# An Antibody Fv Against a DUF1918 Domain-Containing Protein

The target is a DUF1918 domain-containing protein from Streptosporangiaceae.

Target sequence: MIPGQFTRRDQVAMRRAVVDGTPHRNTAVGEVIGGGHTVNHGTPYVLVCWPGPEGGTDAYHPDRLVRVQRDADGIPRATA

Starting design, an antibody Fv with VH and VL each numbered sequentially: VH: EVQLVESGGGLVQPGGSLRLSCAASGFTLRRFVMSWVRQAPGKGLEWVSVIMGTGRTDYADSVKGRFTISRHNSKNTLYLQMNSLRAEDTAVYYCARFKQGLDVWGQGTTVTVSS VL: DIVMTQSPSFLSASVGDRVTITCRASQGSIYEDLAWYQQKPGKAPKLLIYAASNLASGVPSRFSGSGSGTEFTLTISSLQPEDFATYYCQQYYNISSLTFGQGTKLEIK

The two are predicted to dock like this:
Amino acid sequence: MIPGQFTRRDQVAMRRAVVDGTPHRNTAVGEVIGGGHTVNHGTPYVLVCWPGPEGGTDAYHPDRLVRVQRDADGIPRATA
Amino acid sequence: EVQLVESGGGLVQPGGSLRLSCAASGFTLRRFVMSWVRQAPGKGLEWVSVIMGTGRTDYADSVKGRFTISRHNSKNTLYLQMNSLRAEDTAVYYCARFKQGLDVWGQGTTVTVSS
Amino acid sequence: DIVMTQSPSFLSASVGDRVTITCRASQGSIYEDLAWYQQKPGKAPKLLIYAASNLASGVPSRFSGSGSGTEFTLTISSLQPEDFATYYCQQYYNISSLTFGQGTKLEIK
């Protein structure tokens, strides 16, 4: 299982941008492509691929992420 | 176009040191998980090291304590500092970008450790 | 580290054959966090498949991947002369230890 109850293919955003801040249409939304625990200390991580020319792929602590869907205006919102 | 170009390989005596460079173009290196992978003559691919966007690093057991992966963000360049080199470190060294799998590879640079 | 074991290590086949290469993980499930690479002599590896079954950009449709958990396969549906190469699997379930299988050398009869 991917930490934080995330599933591969989930759409996610940084919690800081969507929950703690004000999201916009161009707020970054990435795809969960994996996750696990680090070898040394078992620290949980979620692997996220961010699309577009300013995108990338990196590992995040699950607490930094939130599952999202885009609303009718195209703005990513945390899902219930 | 996305490109990685390694340099810095050469002939070195056992116990010596080398620093490999990997120049990235067409993308921002810091936004990706980056890796070094090596291949000894006639052998398979061996993962060596990884660096995350956060700067966290990890190493294969065979090189831990001797090799250091790093990057210079403004130069968009990845490095591998190799110390206390051994004959078994002889290989072609590739840098590679992880996006979904290692999707971009350099051409490789050859390190030969020999008396 | 997660050890990846490929089978067979060496394979000889004719043009037009269907070829299957397997890869097994040493520990429990790595889910779909597996990639396949092709490497021709003197060249850098090329990504073929990611996430166990997704074809990388520009890869011919005769290549396919399947599996999840601990067992994975790469299939070439109709072998072409240019498919002579060595094939590697690689897990990225643990992004801090991106280990490869030992490789499968494919020769064309």
């Amino acid at each position: 299982m991917i930490p934080g109850q995330f599933t591969r293919r989930d759409q996610v955003a940084m919690r800081r941008a969507v929950v703690d801040g004000t999201p916009h249409r161009n707020t970054a939304v990435g795809e969960v492509i994996g996750g696990g625990h680090t070898v040394n200390h078992g620290t949980p991580y979620v692997l996220v691929c961010w699309p577009g020319p300013e995108g990338g792929t990196d590992a995040y602590h699950p607490d930094r992420l939130v599952r999202v869907q885009r609303d009718a205006d195209g703005i990513p919102r945390a899902t219930a | 176009e996305v490109q990685l170009v390694e340099s810095g390989g050469g002939l070195v005596q056992p116990g010596g040191s080398l620093r490999l460079s990997c120049a990235a173009s067409g993308f921002t290196l810091r936004r990706f998980v980056m890796s070094w992978v090596r291949q000894a003559p006639g052998k398979g691919l061996e993962w060596v090291s990884v660096i995350m966007g956060t700067g966290r690093t990890d190493y294969a057991d065979s090189v831990k304590g001797r090799f250091t992966i790093s990057r210079h963000n403004s130069k968009n360049t990845l490095y591998l500092q190799m110390n206390s080199l051994r004959a078994e470190d002889t290989a072609v060294y590739y840098c590679a970008r992880f996006k979904q799998g290692l999707d971009v590879w350099g051409q490789g640079t050859t390190v030969t450790v020999s008396s | 580290d997660i050890v990846m074991t490929q089978s067979p290590s060496f394979l000889s086949a004719s043009v037009g054959d269907r070829v299957t290469i397997t890869c097994r993980a040493s520990q429990g499930s790595i889910y779909e966090d597996l990639a396949w690479y092709q490497q021709k002599p003197g060249k850098a590896p090329k990504l073929l498949i990611y996430a166990a079954s997704n074809l990388a950009s520009g890869v011919p449709s005769r290549f396919s991947g399947s599996g999840s958990g601990t067992e994975f396969t790469l299939t070439i549906s109709s072998l072409q002369p240019e498919d002579f190469a060595t094939y590697y699997c690689q897990q990225y379930y643990n992004i801090s230890s991106l280990t490869f299988g030992q490789g499968t050398k494919l020769e064309i009869k």

Nothing here was tested at the bench: the structures and the effects on binding alike are a model's predictions.

## Step 1. VH Phe98Ile / VL Ile30Tyr

Two mutations were made to the starting design, which served as the first running best. VH Phe98, in CDR-H3, packed against target Leu47 and Thr57. VL Ile30, in CDR-L1, made only marginal contact with target Arg8.

The VH Phe98Ile/VL Ile30Tyr variant showed strongly reduced predicted binding to the target, and the starting design was kept. The model gave no reliable placement for either new side chain. Isoleucine is greasy but lacks the flat aromatic ring of phenylalanine, which may have cost contact with Leu47 and Thr57. The share due to VL Tyr30 cannot be separated.

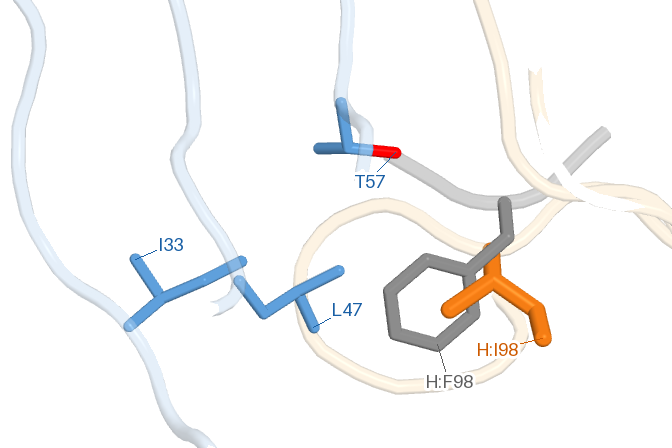
VH Phe98Ile near target Ile33, Leu47 and Thr57, with the old side chain in gray, the new one in orange and the target's residues in blue. Only one of the repeated predictions is pictured each time, with dashes for its possible hydrogen bonds; the text follows the consensus of the predictions, so the two can differ.

## Step 2. VH Arg31Thr / VH Val33Met / VL Asn54Asp

VH Arg31, in CDR-H1, held target Glu54 through a salt bridge, packing and a side-chain hydrogen bond to that residue's backbone. It also shared a backbone-to-backbone hydrogen bond with target Thr57, as did VH Val33 in the same loop. VL Asn54, in CDR-L2, had no lasting contact with the target.

The triple variant was predicted to be a much looser binder than the running best, which stayed in place. None of the three new residues could be positioned with confidence. Threonine carries no charge, so it could not have replaced the salt bridge to Glu54; that is a likely part of the loss, though the three mutations were not tested apart.

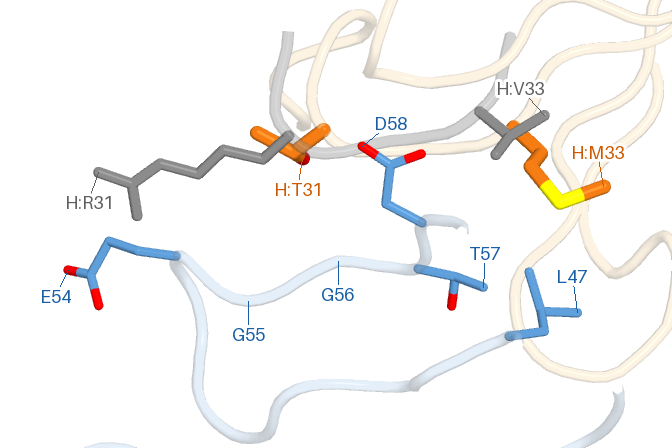
VH Arg31Thr and VH Val33Met near target Leu47, Glu54, Gly55, Gly56, Thr57 and Asp58.

## Step 3. VL Glu32Asp

This single mutation lay in CDR-L1, where VL Glu32 only grazed target Arg8. Aspartate keeps the negative charge on a side chain one carbon shorter.

For binding to the target, VL Glu32Asp was predicted to be harmful, by a clear but not extreme margin, and the running best was unchanged. The position of the new aspartate was uncertain. Its shorter reach may have left the charge less well placed near the positive Arg8, but so slight an original contact does not fully explain the result.

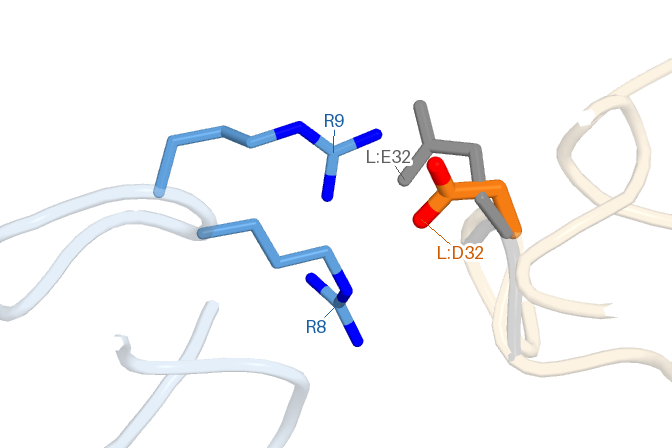
VL Glu32Asp, laid onto the earlier design's pose, near target Arg8 and Arg9.

## Step 4. VH Lys99Tyr

VH Lys99 sat in CDR-H3, where its side chain packed on target Cys49 and its backbone made a hydrogen bond to target Thr57. The mutation exchanged a long, flexible, charged side chain for a rigid aromatic one.

Variant VH Lys99Tyr behaved as a compromised binder in the prediction, plainly below the running best, and was not carried forward. No dependable contacts could be assigned to Tyr99. The bulkier ring may have fitted poorly in the space the lysine occupied beside Cys49.

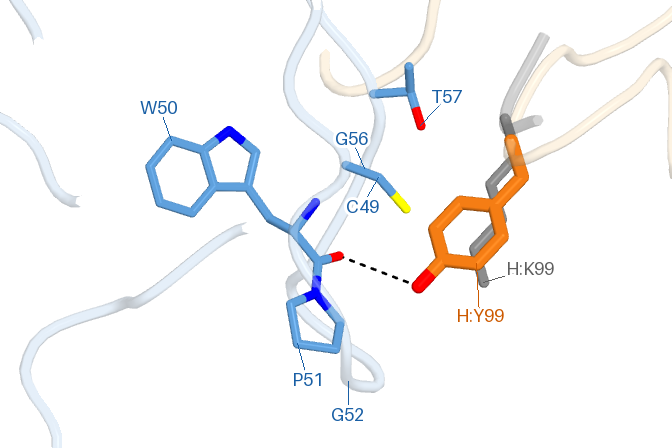
VH Lys99Tyr near target Cys49, Trp50, Pro51, Gly52, Gly56 and Thr57.

## Step 5. VH Gln100Asn / VL Ala51Gln / VL Tyr92Gly

VH Gln100, in CDR-H3, packed on target Ile33 and Cys49. VL Ala51, in CDR-L2, had no steady contact, and VL Tyr92, in CDR-L3, lightly brushed target Ile33 and Leu47.

The VH Gln100Asn/VL Ala51Gln/VL Tyr92Gly variant showed greatly reduced predicted binding to the target, so the running best remained the starting design. The model did not settle on a trustworthy arrangement for any of the new residues. Asparagine is shorter than glutamine and glycine has no side chain at all, so lost contact surface is a reasonable inference, without a way to divide the blame.

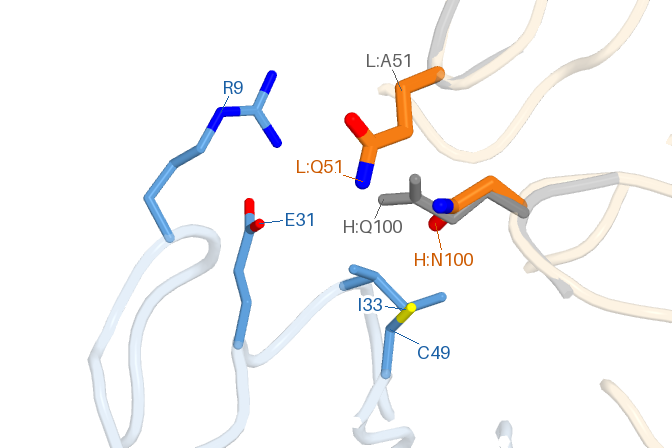
VH Gln100Asn and VL Ala51Gln, laid onto the earlier design's pose, near target Arg9, Glu31, Ile33 and Cys49.

## Step 6. VH Arg31His / VL Tyr93Asn / VL Asn94Met

The mutations returned to VH Arg31, with its salt bridge to target Glu54 and backbone pairing with Thr57, and added two in CDR-L3. There, the backbone of VL Tyr93 made a hydrogen bond to target Tyr45, while VL Asn94 skimmed target His37, Val39 and Tyr45.

This variant was expected to bind more loosely than the running best, by a plain margin, and was set aside. The new contacts could not be read with confidence. Histidine is shorter than arginine and mostly uncharged at neutral pH, so it was probably a weaker partner for Glu54. The two VL mutations may also have contributed.

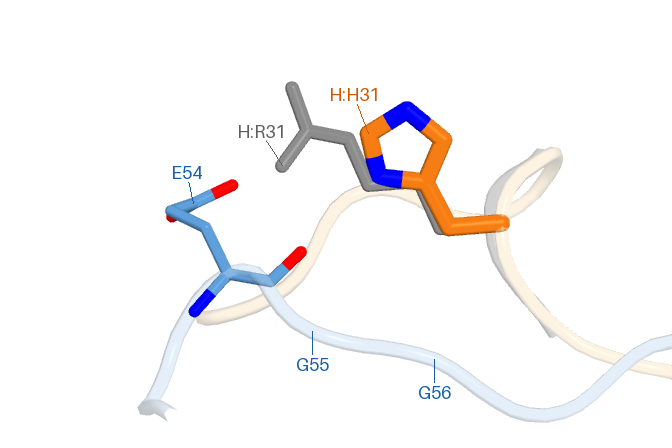
VH Arg31His near target Glu54, Gly55 and Gly56.

## Step 7. VH Arg31Asn / VL Glu32Asp

VL Glu32Asp, already tried alone, was combined with another replacement of VH Arg31. The arginine's links to target Glu54 and Thr57 were as before, and VL Glu32 still made only slight contact with target Arg8.

For binding to the target, the pair was predicted to be severely harmful, and the running best stood. Neither new residue had a placement worth interpreting. The loss was larger than the one seen with VL Glu32Asp alone, which suggests that VH Arg31Asn added to it. Asparagine is polar but neutral, and could not form a salt bridge with Glu54.

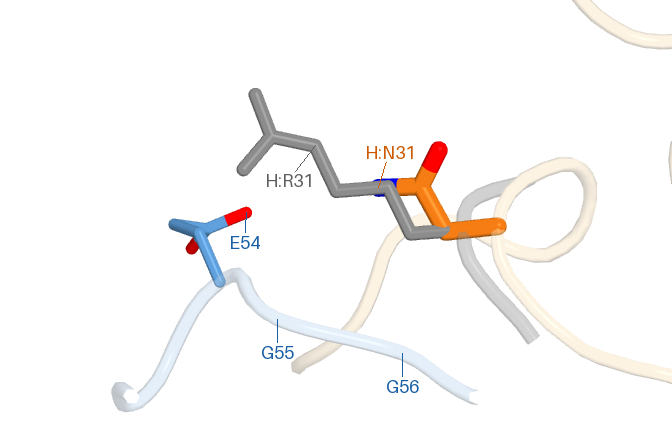
VH Arg31Asn near target Glu54, Gly55 and Gly56.

## Step 8. VH Val33Ile / VH Gly53Ser / VH Asp58Asn

VH Val33, in CDR-H1, shared a backbone-to-backbone hydrogen bond with target Thr57. In CDR-H2, the backbone of VH Gly53 made a hydrogen bond to target Asp58, and VH Asp58 just reached target Asn40.

Variant VH Val33Ile/VH Gly53Ser/VH Asp58Asn behaved as a badly compromised binder in the prediction and was not adopted. The modelled positions of all three replacements were too uncertain to describe. Each change was small, but two of them added bulk where the binder's backbone met the target, and crowding there is a possible cause. The combination does not show which mutation mattered most.

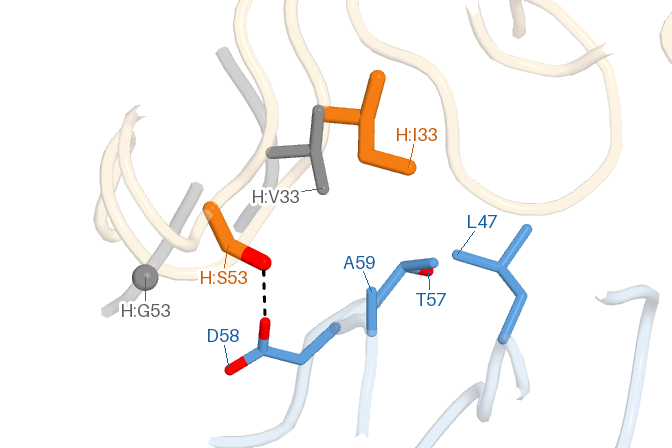
VH Val33Ile and VH Gly53Ser near target Leu47, Thr57, Asp58 and Ala59.

## Step 9. VH Arg31Asn / VH Phe32Arg / VL Tyr31Gly

VH Arg31 again held target Glu54 and paired with Thr57. Its neighbor VH Phe32 packed on target Gly56. VL Tyr31, in CDR-L1, packed on target Met1 and Arg8 and made a side-chain hydrogen bond to the backbone of Met1.

The triple variant showed strongly reduced predicted binding to the target, leaving the starting design as the running best. No replacement contacts could be trusted. Glycine has no side chain with which to replace those contacts of VL Tyr31, so some loss on that side was likely, alongside any from the two VH mutations.

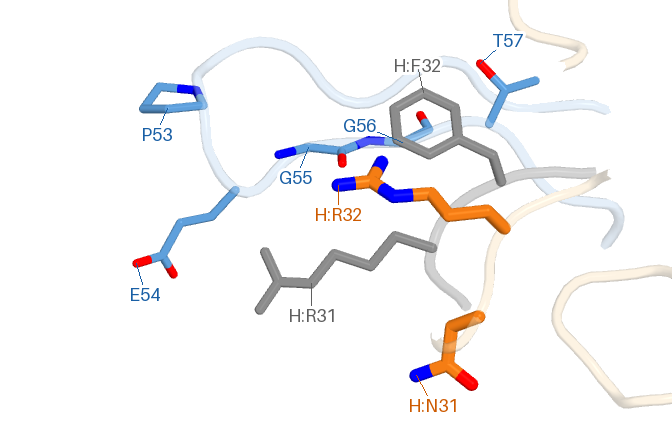
VH Arg31Asn and VH Phe32Arg, laid onto the earlier design's pose, near target Pro53, Glu54, Gly55, Gly56 and Thr57.

## Step 10. VH Gln100Arg / VL Ser97Ala / VL Leu98Met

VH Gln100 packed on target Ile33 and Cys49, as in Step 5. VL Ser97 and VL Leu98, both in CDR-L3, had no steady contact with the target.

This variant was predicted to be a much tighter binder than the running best, and it became the new running best. VH Arg100 formed a salt bridge with target Glu31 and still packed on Cys49. VL Ala97 lightly touched target Val39, and VL Met98 remained without steady contact. Elsewhere, VH Val33 now packed on target Asp58, and VH Asp58 packed on target Asn40 and made a side-chain hydrogen bond to its backbone, whereas VL Tyr31 lost its contacts with Met1. The new pairing of opposite charges is a likely source of the gain, but the three mutations arrived together.

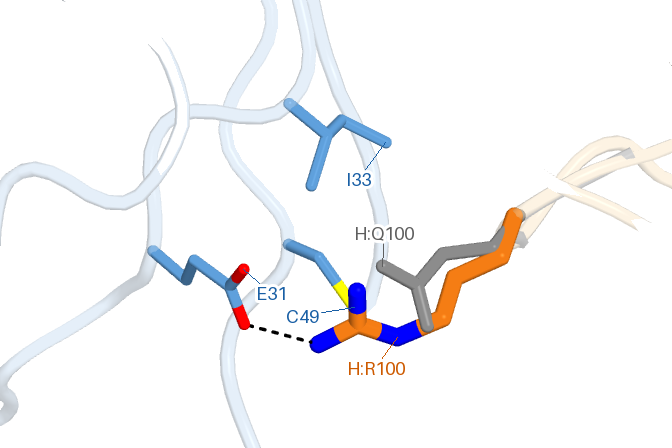
VH Gln100Arg near target Glu31, Ile33 and Cys49.

## Step 11. VH Arg100Lys

A single mutation then replaced the newly introduced VH Arg100, which bridged target Glu31 and packed on Cys49, with the other long, positively charged residue.

For binding to the target, VH Arg100Lys was predicted to be strongly harmful, and the arginine was retained. Yet the modelled lysine kept the salt bridge to Glu31 and the packing on Cys49, and even added packing on Ile33. These contacts do not explain the loss. They do indicate that a positive charge alone was not enough at this position.

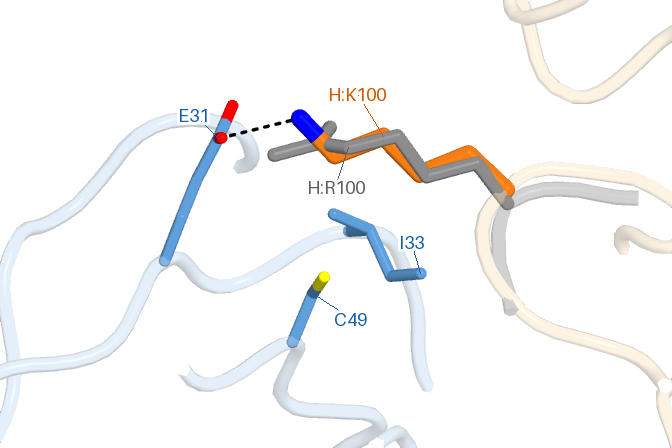
VH Arg100Lys near target Glu31, Ile33 and Cys49.

## Step 12. VH Leu102Phe

VH Leu102 lay near the end of CDR-H3 and had no steady contact with the target. The mutation replaced its branched side chain with a larger aromatic one.

Variant VH Leu102Phe behaved as an improved binder in the prediction, by a plain margin, and became the running best. Phe102 did not touch the target steadily either, and VH Phe98 lost its packing on target Leu47. The contacts therefore offer no direct explanation; the larger ring may have helped to steady the loop from within the binder.

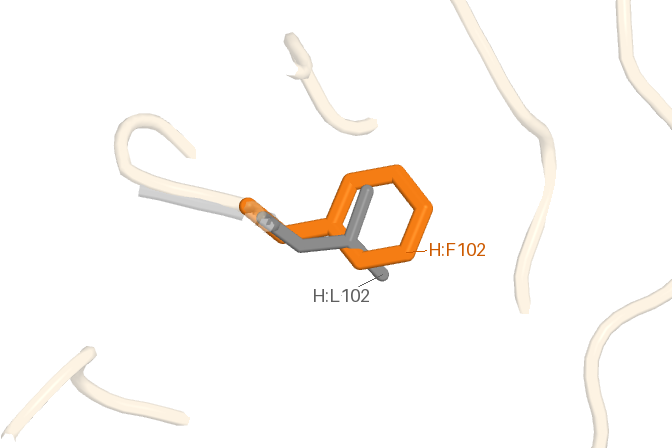
VH Leu102Phe, with no target residue close enough to be drawn.

## Step 13. VH Arg100Tyr / VL Tyr31Phe

VH Arg100 still bridged target Glu31 and packed on Cys49. VL Tyr31 now packed on target Arg8 alone.

The VH Arg100Tyr/VL Tyr31Phe variant showed greatly reduced predicted binding to the target, and the running best was kept. VH Tyr100 packed on Ile33 and Cys49, and VL Phe31 still packed on Arg8. Three contacts elsewhere vanished: VH Val33 with target Asp58, VH Arg56 with target Thr43, and VL Ser96 with the backbone of target Val39. Uncharged tyrosine could not keep the salt bridge to Glu31, which probably accounted for part of the loss.

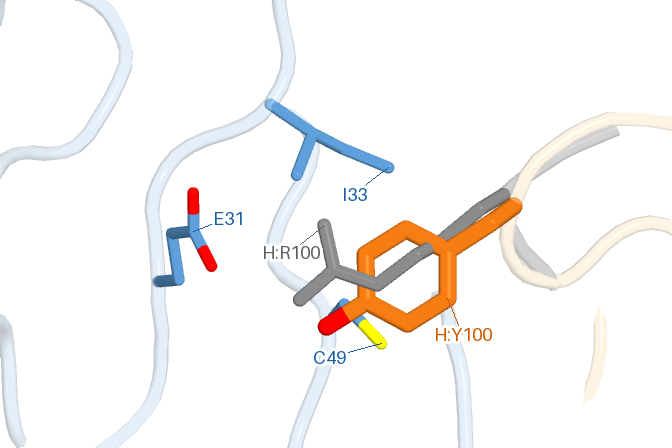
VH Arg100Tyr near target Glu31, Ile33 and Cys49.

## Step 14. VH Arg31Gly / VH Arg100Gln

This pair removed two arginines at once: VH Arg31, which held target Glu54 and paired with Thr57, and VH Arg100, which held target Glu31. The second mutation restored the glutamine of the starting design.

The double variant was predicted to be a far looser binder than the running best, and both arginines stayed. The model offered no firm placement for either new residue. Neither glycine nor glutamine carries a charge, so the salt bridges to both glutamates were probably forfeited, although the cost of each cannot be read from the pair.

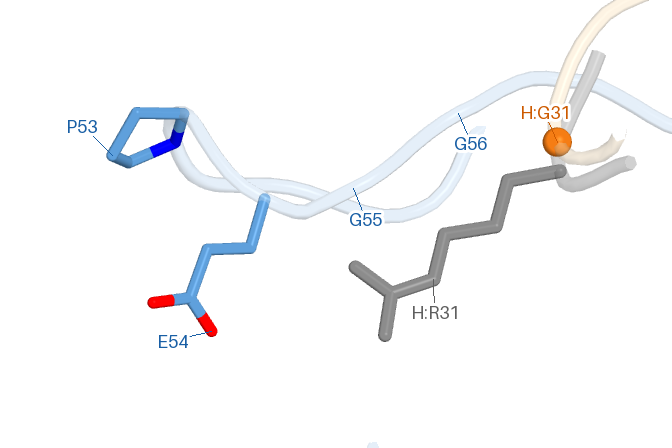
VH Arg31Gly near target Pro53, Glu54, Gly55 and Gly56.

## Step 15. VH Arg31Ile / VL Ser96Asn

VH Arg31 was exchanged once more, this time for a greasy residue. In CDR-L3, VL Ser96 packed on target Thr38 and made a side-chain hydrogen bond to the backbone of target Val39.

For binding to the target, the pair was predicted to be highly harmful and was not carried forward. VH Ile31 packed on target Gly56 and kept the backbone pairing with Thr57, but its contacts with Glu54 were gone. VL Asn96 preserved the serine's contacts and added packing on Val39, as did VL Asn94 and VL Ala97. VH Val33 and VH Arg56 lost their contacts with Asp58 and Thr43. An uncharged side chain facing Glu54 is the likeliest weakness, since the VL side gained contacts.

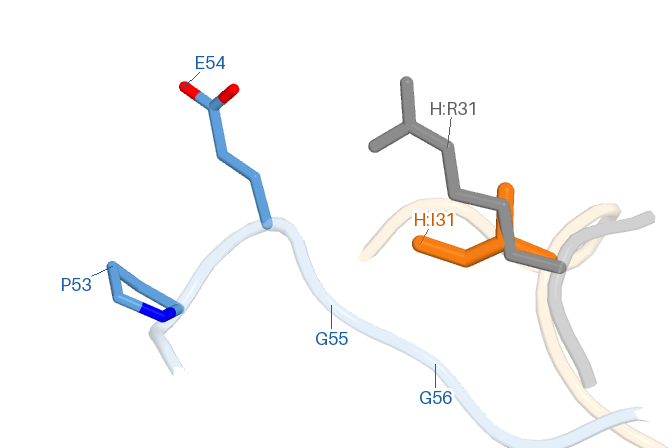
VH Arg31Ile near target Pro53, Glu54, Gly55 and Gly56.

## Step 16. VH Arg56His / VH Arg100Lys / VL Asn94Tyr

VH Arg56, in CDR-H2, packed on target Thr43 and made a hydrogen bond to it. VH Arg100 bridged Glu31, and VL Asn94 brushed target His37, Val39 and Tyr45.

Variant VH Arg56His/VH Arg100Lys/VL Asn94Tyr behaved as a severely compromised binder in the prediction, and the running best was unchanged. VH His56 had no steady contact, and VL Tyr94 only grazed Tyr45. VH Lys100 again kept the bridge to Glu31 and packed on Ile33 and Cys49. VH Phe98 regained Leu47, while VH Val33 lost Asp58. Because VH Arg100Lys had been strongly harmful alone in Step 11, it may have driven much of this loss too.

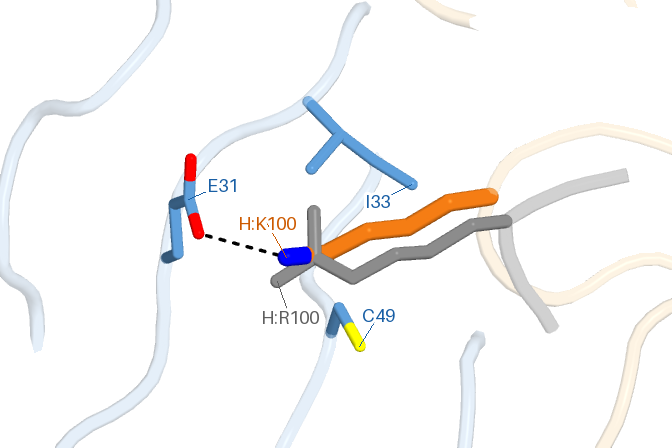
VH Arg100Lys near target Glu31, Ile33 and Cys49.

## Step 17. VH Thr54Ser / VH Arg56Ser

Both mutations lay in CDR-H2. VH Thr54 lightly touched target Asp58, Ala59 and Arg64, and VH Arg56 held target Thr43 by packing and a hydrogen bond.

The VH Thr54Ser/VH Arg56Ser variant showed improved predicted binding to the target, by a plain margin, and became the running best. VH Ser54 grazed only Asp58, and VH Ser56 made slight contact with target Thr38 and Asn40. Contacts were lost overall, so they do not explain the gain. Two small polar residues may simply have suited this edge better than bulkier ones.

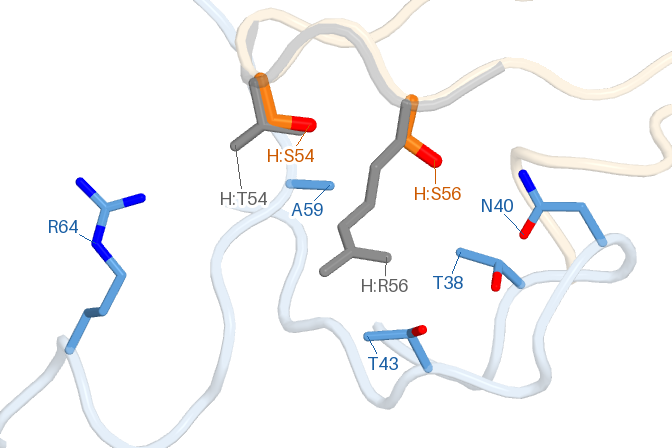
VH Arg56Ser and VH Thr54Ser near target Thr38, Asn40, Thr43, Ala59 and Arg64.

## The best design

The variant from Step 17 was the best overall, with predicted binding far better than that of the starting design. It carried VH Thr54Ser, Arg56Ser, Gln100Arg and Leu102Phe, with VL Ser97Ala and Leu98Met.

Final design: VH: EVQLVESGGGLVQPGGSLRLSCAASGFTLRRFVMSWVRQAPGKGLEWVSVIMGSGSTDYADSVKGRFTISRHNSKNTLYLQMNSLRAEDTAVYYCARFKRGFDVWGQGTTVTVSS VL: DIVMTQSPSFLSASVGDRVTITCRASQGSIYEDLAWYQQKPGKAPKLLIYAASNLASGVPSRFSGSGSGTEFTLTISSLQPEDFATYYCQQYYNISAMTFGQGTKLEIK

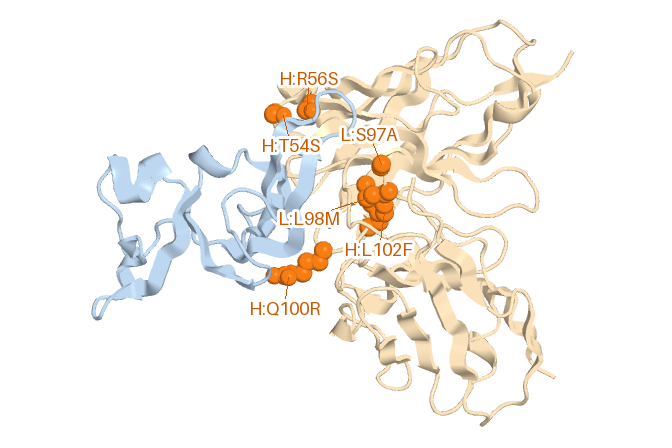
The whole final complex, with the target in pale blue, the binder in pale orange and the side chains that differ from the start as orange spheres.

## What this target wants from a binder

The predictions favored arginine opposite each of two target glutamates. VH Arg31 served Glu54, and every variant that replaced it lost predicted binding, though always alongside other mutations. VH Arg100 served Glu31. Lysine failed there on its own despite keeping the salt bridge, so arginine itself is favored, for reasons the contacts do not reveal.

Around target Arg8, the favored partners were acidic or aromatic. VL Asp33 formed a salt bridge with it and VL Tyr31 packed on it, while shortening nearby VL Glu32 was harmful alone.

The stretch from Gly56 to Asp58 was met largely by the binder's backbone, through VH Arg31, Val33, Gly53 and Lys99, with VH Phe32 and Phe98 packing alongside. The predictions favor leaving these positions alone. The evidence is direct for VH Lys99, where tyrosine was harmful, and only suggestive for those changed in combination. VH Asp58 held target Val39 and Asn40, and VL Ile95 packed on Tyr45 and Leu47.

At VH 54 and 56, small serines were favored as a pair. VH Phe102 helped without touching the target, a reminder that a residue behind the interface can matter. What to avoid, on these predictions, is a neutral side chain facing either glutamate, added bulk where the backbones meet, and the assumption that more contacts mean tighter binding.